The target is an Activator of Hsp90 ATPase homologue 1/2-like C-terminal domain-containing protein from Micrococcaceae, possibly a single domain of it: MGISVRDEESGLQFSRVFDAPPEVVFACLTQPEHLTHFWARLGASAPTDDIRIDPRPGGRFETLIINNESGATYATRSVFLEVQAPNSLVWHEKHTNMTVSITLAALPAGKTLFHLHQTNVPDIVRLPRNQAGFKTTLDKLADYLHHLTQGAQQ

The starting design is a 65-residue minibinder: MSEERRAKVEALRPKVEAVASYLPGAKGPLKDVPFTKEEIKAMLKLLQKMGVDITLEDLLAVINT

Predicted complex (target, then binder):
Amino acid sequence: MGISVRDEESGLQFSRVFDAPPEVVFACLTQPEHLTHFWARLGASAPTDDIRIDPRPGGRFETLIINNESGATYATRSVFLEVQAPNSLVWHEKHTNMTVSITLAALPAGKTLFHLHQTNVPDIVRLPRNQAGFKTTLDKLADYLHHLTQGAQQ
Amino acid sequence: MSEERRAKVEALRPKVEAVASYLPGAKGPLKDVPFTKEEIKAMLKLLQKMGVDITLEDLLAVINT
């Protein structure tokens, strides 16, 4: 299932179906040992030891992103605004001044409808090149979820 | 380029590279990336929002060296 994108004055929206239930997707989004496998665009990485995530209102969500081609690094610094396991995450990103909202809705056959909405989006994040990068993060998550569910079923 | 100017460009480079990481696409150094005018403006705006003391001239100098 592919990625749908809406780019509107009110923000950017990404939708995707994942082949895992919301509880599994939510765990991947909230635990450093999972996040490190997909949380960065293709060509970048987020080392586990530099991920700080406390998924509760007021909790930190912080990473270090490494561009694998250049070695350049930047920090992401966010605070959670809302956490409702396993269906909802909302955080404010201080480094971009964006707000990110994720909903995870259960679908038949143990799947999830993932919907992400970015508001107060800086110009650089709206650019097609950045959007393409974020789509690769979602592809990595889909691959990782397949790995997890295949291993658990076997 | 003066010694003082060169020092400023090199101090800015890591910050520019961090923001450039939002724009994937080309391998190698910044000078080999075909940034559009729109992309350069967006990079400058984010850098300045982050409190970086940088002009367009500075950004172009970093990108082209």
């Amino acid at each position: 299932m592919g990625i749908s994108v809406r780019d509107e004055e009110s923000g950017l929206q990404f939708s995707r179906v994942f082949d895992a239930p919301p509880e599994v997707v939510f765990a991947c989004l909230t635990q450093p040992e999972h996040l490190t496998h997909f949380w960065a665009r293709l060509g970048a990485s987020a080392p586990t030891d530099d991920i700080r995530i406390d998924p509760r209102p007021g909790g930190r969500f912080e990473t270090l992103i490494i561009n694998n081609e250049s070695g350049a690094t930047y920090a992401t610094r966010s605070v959670f605004l809302e956490v409702q396991a396993p269906n909802s995450l909302v955080w404010h990103e201080k480094h971009t001044n964006m707000t990110v909202s994720i909903t995870l809705a259960a679908l038949p056959a143990g799947k999830t409808l993932f919907h992400l909405h970015q508001t107060n989006v800086p110009d650089i994040v709206r650019l097609p090149r950045n959007q393409a990068g974020f789509k690769t993060t979602l592809d990595k998550l889909a691959d990782y979820l397949h790995h997890l569910t295949q291993g658990a079923q076997q | 380029m003066s010694e003082e100017r060169r020092a400023k460009v090199e101090a800015l480079r890591p910050k520019v590279e961090a923001v450039a990481s939002y724009l994937p696409g080309a391998k190698g150094p910044l000078k080999d990336v075909p940034f559009t005018k729109e992309e350069i403006k967006a990079m400058l705006k984010l850098l300045q929002k982050m409190g970086v003391d940088i002009t367009l001239e500075d950004l172009l100098a970093v990108i082209n060296t």

The site on the target includes strand residues Asn67 and Tyr74, a largely helical stretch from Asp123 to Asn130, and loop residues Arg41 and Glu69. The binder's first helix lies against target Tyr74 and Ile124, while its second forms salt bridges from Glu39 to target Arg129 and from Lys45 to target Asp123.

Every structure here, like every gain, loss or tie, is computed rather than measured. Each variant is built on and compared with the template, meaning the best design so far.

## Position 18 in the first helix

Binder Ala18 rests against target Tyr74. Is binding gained or reduced with p.Ala18Gly?

Gained, the prediction says, and this variant becomes the template. Gly18 only grazes target Ala72, Thr73 and Tyr74. Nearby contacts rearrange: binder Tyr22 takes over from Ser21 a backbone hydrogen bond to target Arg41, and it gains a hydrogen bond to target Tyr74 while losing one to Asn130. Removing the methyl group may let this particular interface settle differently.

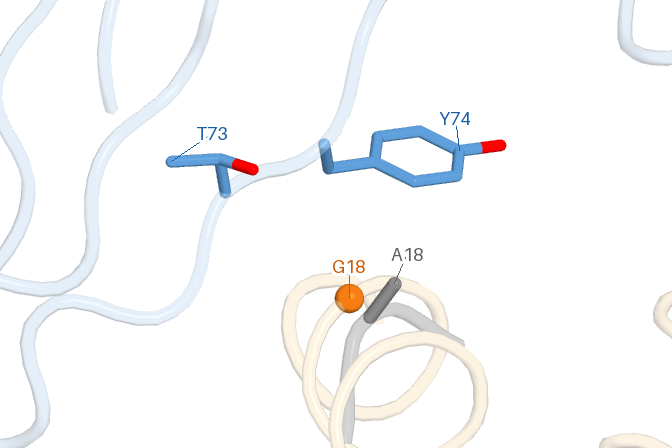
Binder p.Ala18Gly beside target Thr73 and Tyr74, with the old side chain gray, the new one orange and target residues blue. Here and below, any dashes link polar atoms that lie close in one sampled model; the discussion ignores those that don't recur across predictions.

## Positions 24 and 27

Binder Pro24 makes a backbone hydrogen bond to target Arg129, and Lys27, in the following loop, leans on target Glu69. Would p.Pro24Phe + p.Lys27Ser be preferred over the template for engaging the target?

Yes, it is predicted to bind better, and both substitutions are carried forward. Phe24 lies against target Leu127 and Arg129, and Ser27 still meets Glu69. Binder Val19 and Ser21 gain contacts while Tyr22 loses some. The ring plausibly covers more nonpolar surface, but neither substitution can be credited alone.

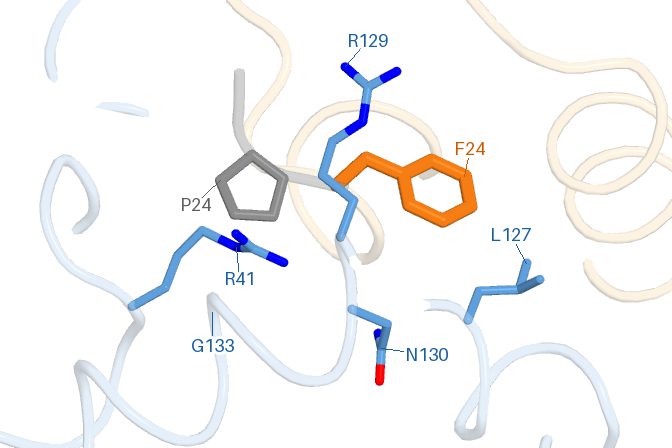
Binder p.Pro24Phe with target Arg41, Leu127, Arg129, Asn130 and Gly133.

## Valine at position 18

Binder Gly18 skims target Ala72, Thr73 and Tyr74. Does p.Gly18Val tend to improve or spoil binding?

It is predicted to spoil it badly, so the template stays. No reliable binding arrangement emerges from which to read contacts. A branched side chain may be too bulky so near the target's strand.

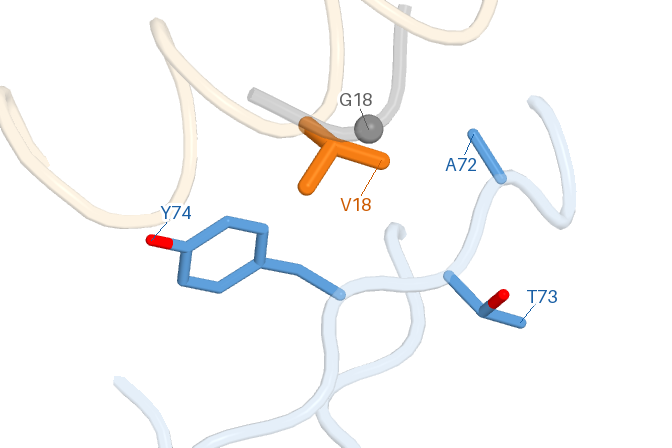
Binder p.Gly18Val with target Ala72, Thr73 and Tyr74.

## Position 35 in the loop

Binder Phe35 has only a glancing contact with target Arg129. Does p.Phe35Ile weaken or strengthen the association?

It weakens the modelled association and is dropped. Ile35 touches Arg129 just as lightly, and binder Glu38 and Glu39 even gain contact with target Leu127. The contacts do not explain the loss; perhaps the ring supports the binder's own loop.

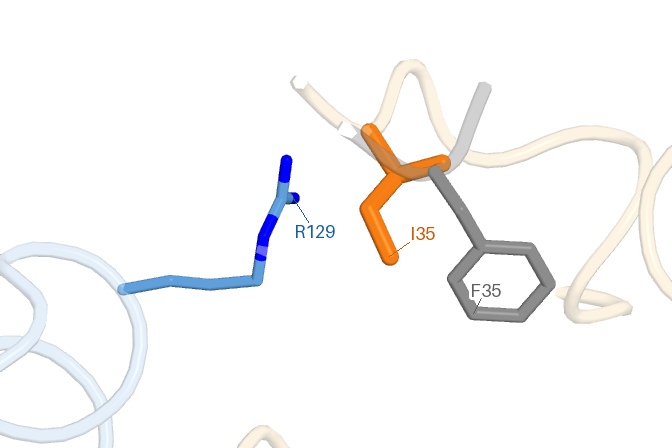
Binder p.Phe35Ile near target Arg129.

## Position 23 in the first helix

Binder Leu23 sits against target Ile124 and makes backbone hydrogen bonds to Arg41 and Asn130. Were the binder to carry p.Leu23Phe, how would it fare relative to the template?

Better, by prediction, and this variant is the new template. Phe23 keeps those interactions, reaches target Tyr74, Thr96 and Val125, and bonds backbone to backbone with Asn130. The broader ring seems to span a largely hydrophobic patch between the target's strand and helix.

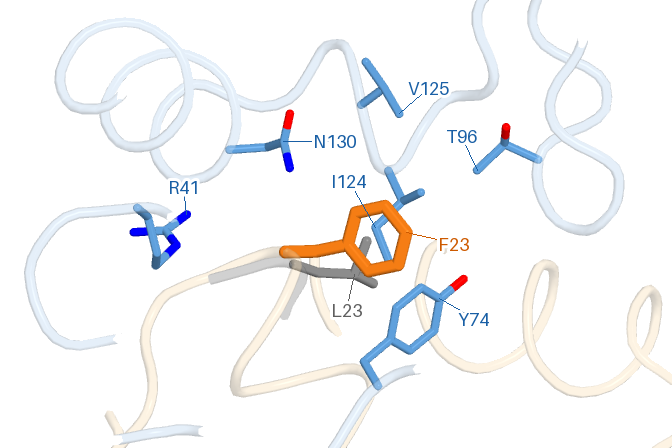
Binder p.Leu23Phe among target Arg41, Tyr74, Thr96, Ile124, Val125 and Asn130.

## Position 46 in the second helix

Binder Leu46 contacts target Thr96 and Ile124. Is the p.Leu46Val variant a stronger or weaker binder than the template?

Neither; it is computed to be about on par, and leucine stays. Val46 keeps Ile124 but falls short of Thr96. Binder Phe23 loses touch with target Val125, while binder Lys49 meets target His95. A smaller hydrophobic side chain appears sufficient here.

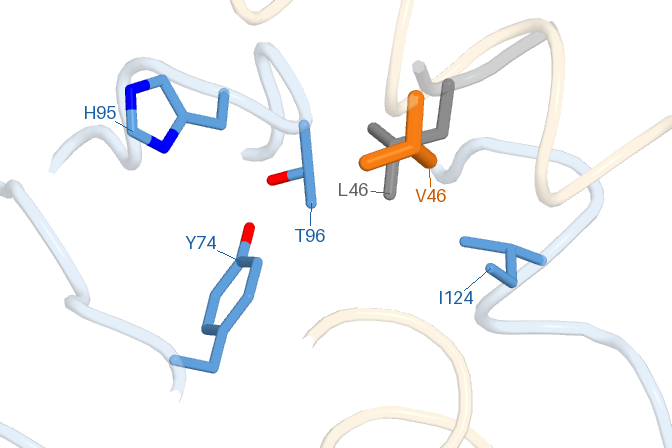
Binder p.Leu46Val with target Tyr74, His95, Thr96 and Ile124.

## Position 33 in the loop

Binder Val33 just brushes target Arg129. Is binding gained or reduced with p.Val33Lys?

Predicted binding is reduced, so valine is retained. Lys33 finds no lasting partner on the target, and binder Phe23 loses a backbone hydrogen bond to target Asn130. A positive charge may be unwelcome near Arg129, or the loop may need valine to hold its shape.

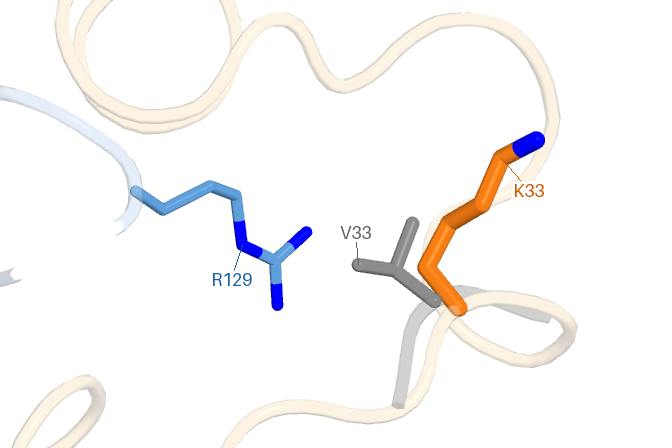
Binder p.Val33Lys near target Arg129.

## Positions 39 and 46

In the binder's second helix, Glu39 touches target Leu127 and forms a salt bridge with Arg129, while Leu46 meets target Thr96 and Ile124. Would p.Glu39Arg + p.Leu46Ile be preferred over the template?

No, the template is predicted to bind far better and is kept. The variant cannot be placed on the target with confidence. Arginine facing arginine would turn attraction into repulsion, which is a likely cause, though the isoleucine may contribute too.

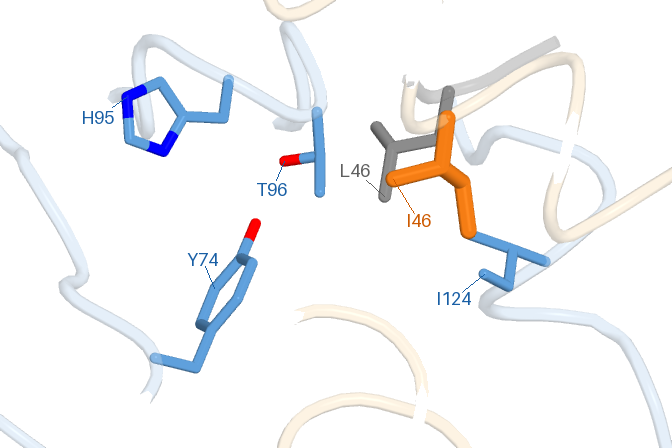
Binder p.Leu46Ile, with the variant overlaid on the template's pose, beside target Tyr74, His95, Thr96 and Ile124.

## Alanine at position 18

Binder Gly18 still lies lightly against target Ala72, Thr73 and Tyr74. Does p.Gly18Ala, a return to the starting residue, tend to improve or spoil binding?

It seems to do neither in the prediction, and glycine stays. Ala18 regains its contact with Tyr74. Glycine's earlier advantage may therefore depend on the surrounding residues, which have since changed.

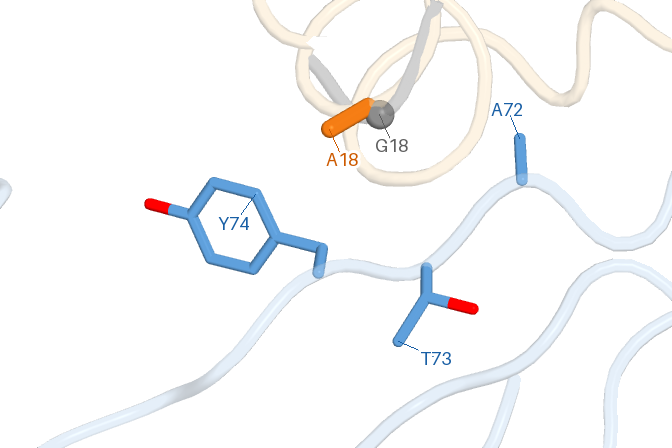
Binder p.Gly18Ala with target Ala72, Thr73 and Tyr74.

## Position 34 in the loop

Binder Pro34 makes a backbone hydrogen bond to target Arg129. Does p.Pro34Asp weaken or strengthen the association?

As modelled it does neither, and the template stands. Asp34 keeps the bond without adding a salt bridge, and binder Phe23 loses its backbone-to-backbone bond with target Asn130. A contact made through the main chain probably depends little on the side chain.

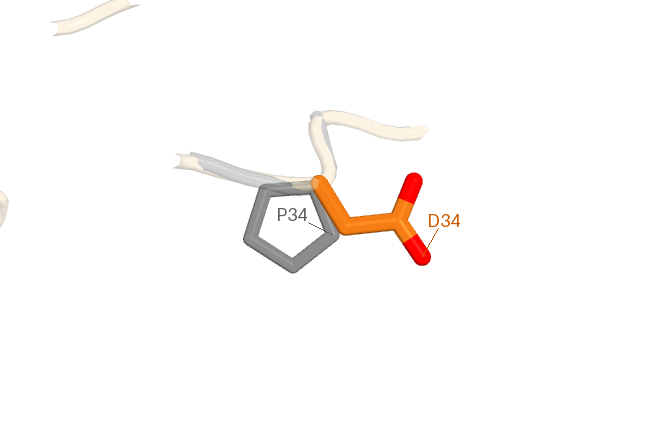
Binder p.Pro34Asp, with no target residue near enough to be drawn.

## Positions 34 and 49

While binder Pro34 bonds to target Arg129, Lys49 in the second helix hydrogen-bonds to the backbone of target Thr96. How would a binder carrying p.Pro34Lys + p.Lys49Ser fare?

It is expected to be on par with the template, and neither substitution is kept. Lys34 preserves the backbone bond, and Ser49 only grazes target His95. Position 34 appears to accept either charge, and the bond to Thr96 looks dispensable.

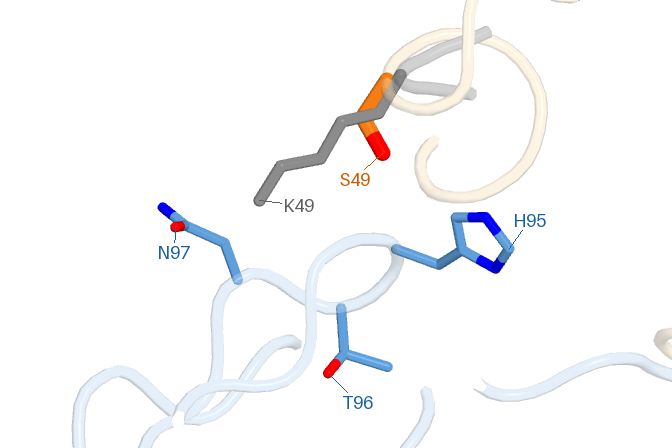
Binder p.Lys49Ser with target His95, Thr96 and Asn97.

## Position 22 in the first helix

Binder Tyr22 lies across target Ile65, Tyr74 and Thr76, with a backbone hydrogen bond to Arg41. Is the p.Tyr22Gln variant a stronger or weaker binder?

Neither, by prediction, so tyrosine remains. Gln22 holds on to Arg41 and Tyr74 but gives up Ile65 and Thr76. The ring's extra reach apparently adds little.

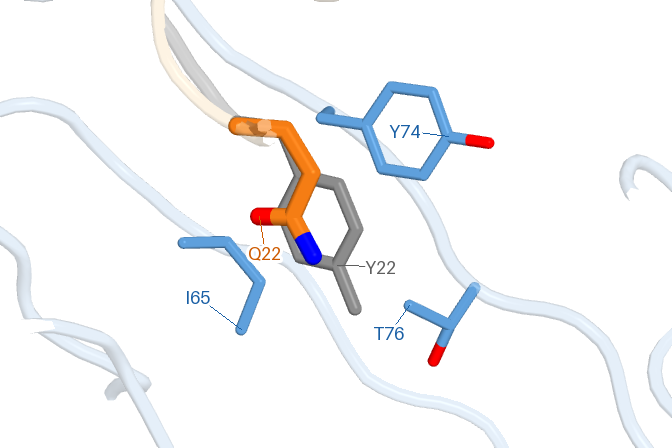
Binder p.Tyr22Gln with target Ile65, Tyr74 and Thr76.

## Position 25 in the loop

Binder Gly25 makes faint contact with target Arg41 and Asn67. Is binding gained or reduced with p.Gly25Trp?

Computed binding is reduced, and the variant is set aside. Trp25 presses against target Arg41, Leu42, Gly133 and Thr136, so added contact does not guarantee a gain. Glycine may permit a turn out of the helix that tryptophan strains.

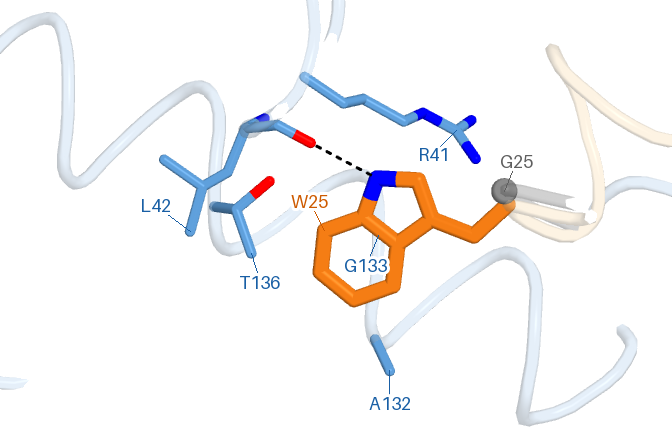
Binder p.Gly25Trp with target Arg41, Leu42, Ala132, Gly133 and Thr136.

## Positions 18 and 49

Binder Gly18 skims the target's strand around Thr73, and binder Lys49 bonds to the backbone of target Thr96. Would p.Gly18Ala + p.Lys49Asn be preferred over the template?

No; neither is predicted to bind better, and the template is unchanged. Ala18 meets target Tyr74 while binder Val19 loses it, and Asn49 has no steady partner. This agrees with the tolerance already seen at both positions.

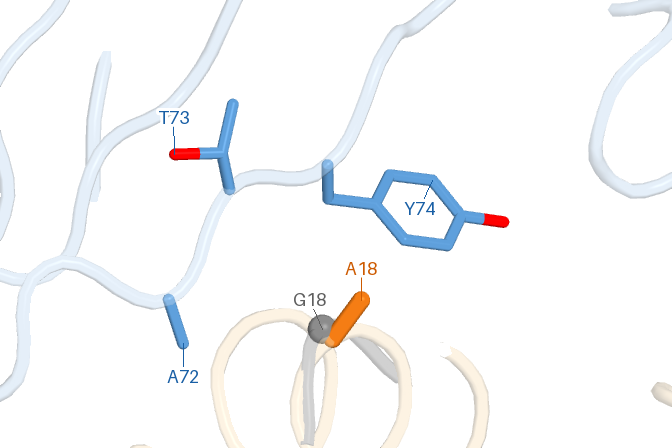
Binder p.Gly18Ala beside target Ala72, Thr73 and Tyr74.

## Position 38 in the second helix

Binder Glu38 scarcely reaches target Leu127. Does p.Glu38Leu tend to improve or spoil binding?

It seems to leave predicted binding as it is, and is not adopted. Leu38 makes the same marginal contact, probably burying too little surface for a hydrophobic side chain to pay off.

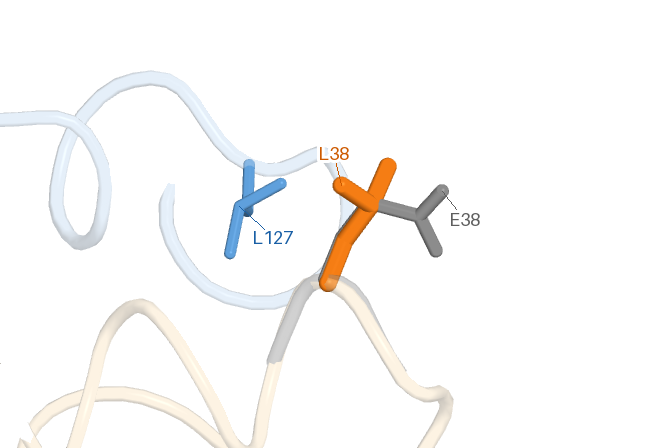
Binder p.Glu38Leu near target Leu127.

## Position 42 in the second helix

Binder Ala42 nestles against target Asp123 and Ile124. Does p.Ala42Glu weaken or strengthen the association?

Neither, as computed, and alanine stays. Glu42 keeps both contacts and adds target Leu127, but brings a negative charge close to Asp123. The extra packing and the repulsion may cancel.

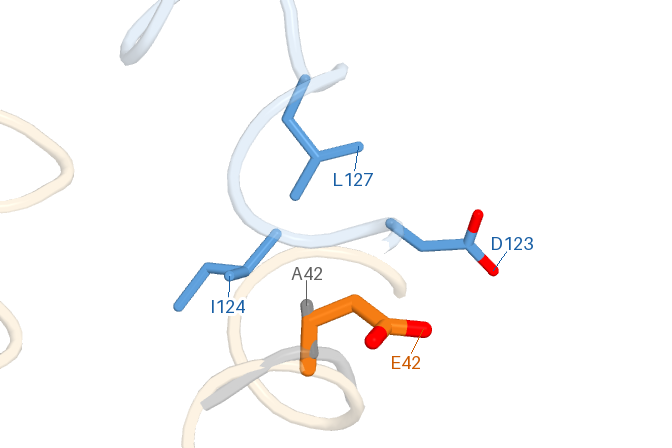
Binder p.Ala42Glu with target Asp123, Ile124 and Leu127.

## Glutamine at position 24

Binder Phe24, at the end of the first helix, covers target Ile124, Leu127 and Arg129. Were the binder to carry p.Phe24Gln, how would it fare?

It is predicted to be about level with the template, which is retained. Gln24 touches only Arg129, while binder Met43 gains contact with target Ile124, perhaps compensating. The ring therefore looks unnecessary in this template, a caution against crediting it with the earlier joint gain.

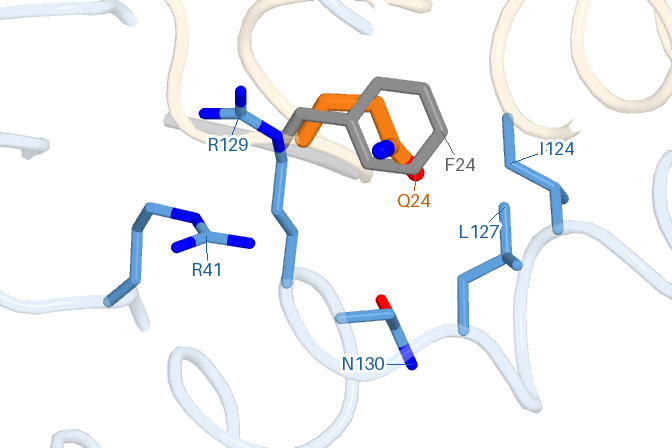
Binder p.Phe24Gln with target Arg41, Ile124, Leu127, Arg129 and Asn130.

## Positions 23 and 46

Binder Phe23 contacts target Tyr74, Thr96, Ile124 and Val125, and binder Leu46 shares Thr96 and Ile124. Is the p.Phe23Ile + p.Leu46Gly variant a stronger or weaker binder?

Far weaker, the prediction says, and it is discarded. Ile23 keeps backbone bonds to target Arg41 and Asn130 but packs only against Ile124 and Asn130, and Gly46 has no lasting contact. Shrinking both side chains probably uncovers the hydrophobic patch, and glycine may also loosen the second helix. Their shares of the loss cannot be separated.

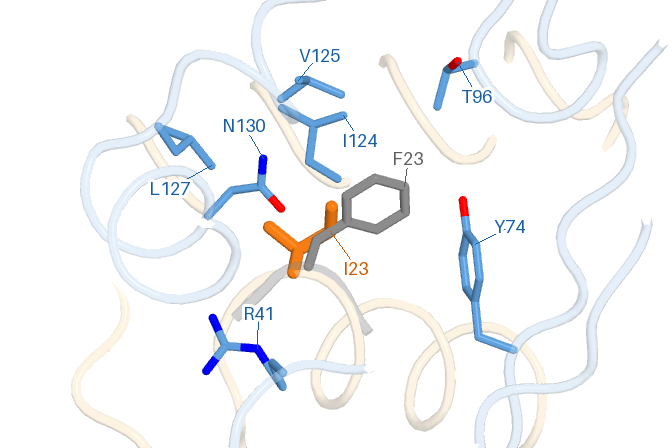
Binder p.Phe23Ile among target Arg41, Tyr74, Thr96, Ile124, Val125, Leu127 and Asn130.

## The design and its target

The best design overall carries p.Ala18Gly + p.Leu23Phe + p.Pro24Phe + p.Lys27Ser. It is predicted to bind far better than the starting design, with a confidently modelled interface.

Its sequence is: MSEERRAKVEALRPKVEGVASYFFGASGPLKDVPFTKEEIKAMLKLLQKMGVDITLEDLLAVINT

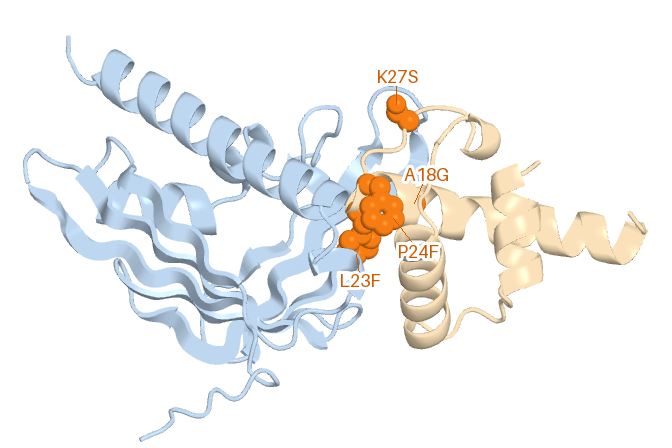
The whole final complex, with the target pale blue, the binder pale orange and the side chains that differ from the start as orange spheres.

The predictions favor a binder that covers target Tyr74, Thr96, Ile124 and Val125, using phenylalanine at binder position 23 and a hydrophobic partner, leucine or valine, at 46. The binder's backbone at 22 and 23 bonds to target Arg41, and at 23 to Asn130. Around this core, binder Glu39 pairs with target Arg129 and binder Lys45 with target Asp123, though neither pairing is tested alone.

They also favor glycine or alanine at binder position 18, and keeping Gly25, Val33 and Phe35 in the loop. Phe24 and Ser27 help as a pair, yet glutamine serves about as well at 24, and positions 22, 34, 38, 42 and 49 tolerate the replacements tried. The changes to avoid in the binder, on these predictions, are valine at 18, tryptophan at 25, lysine at 33, isoleucine at 35, arginine at 39 combined with isoleucine at 46, and shrinking 23 and 46 together.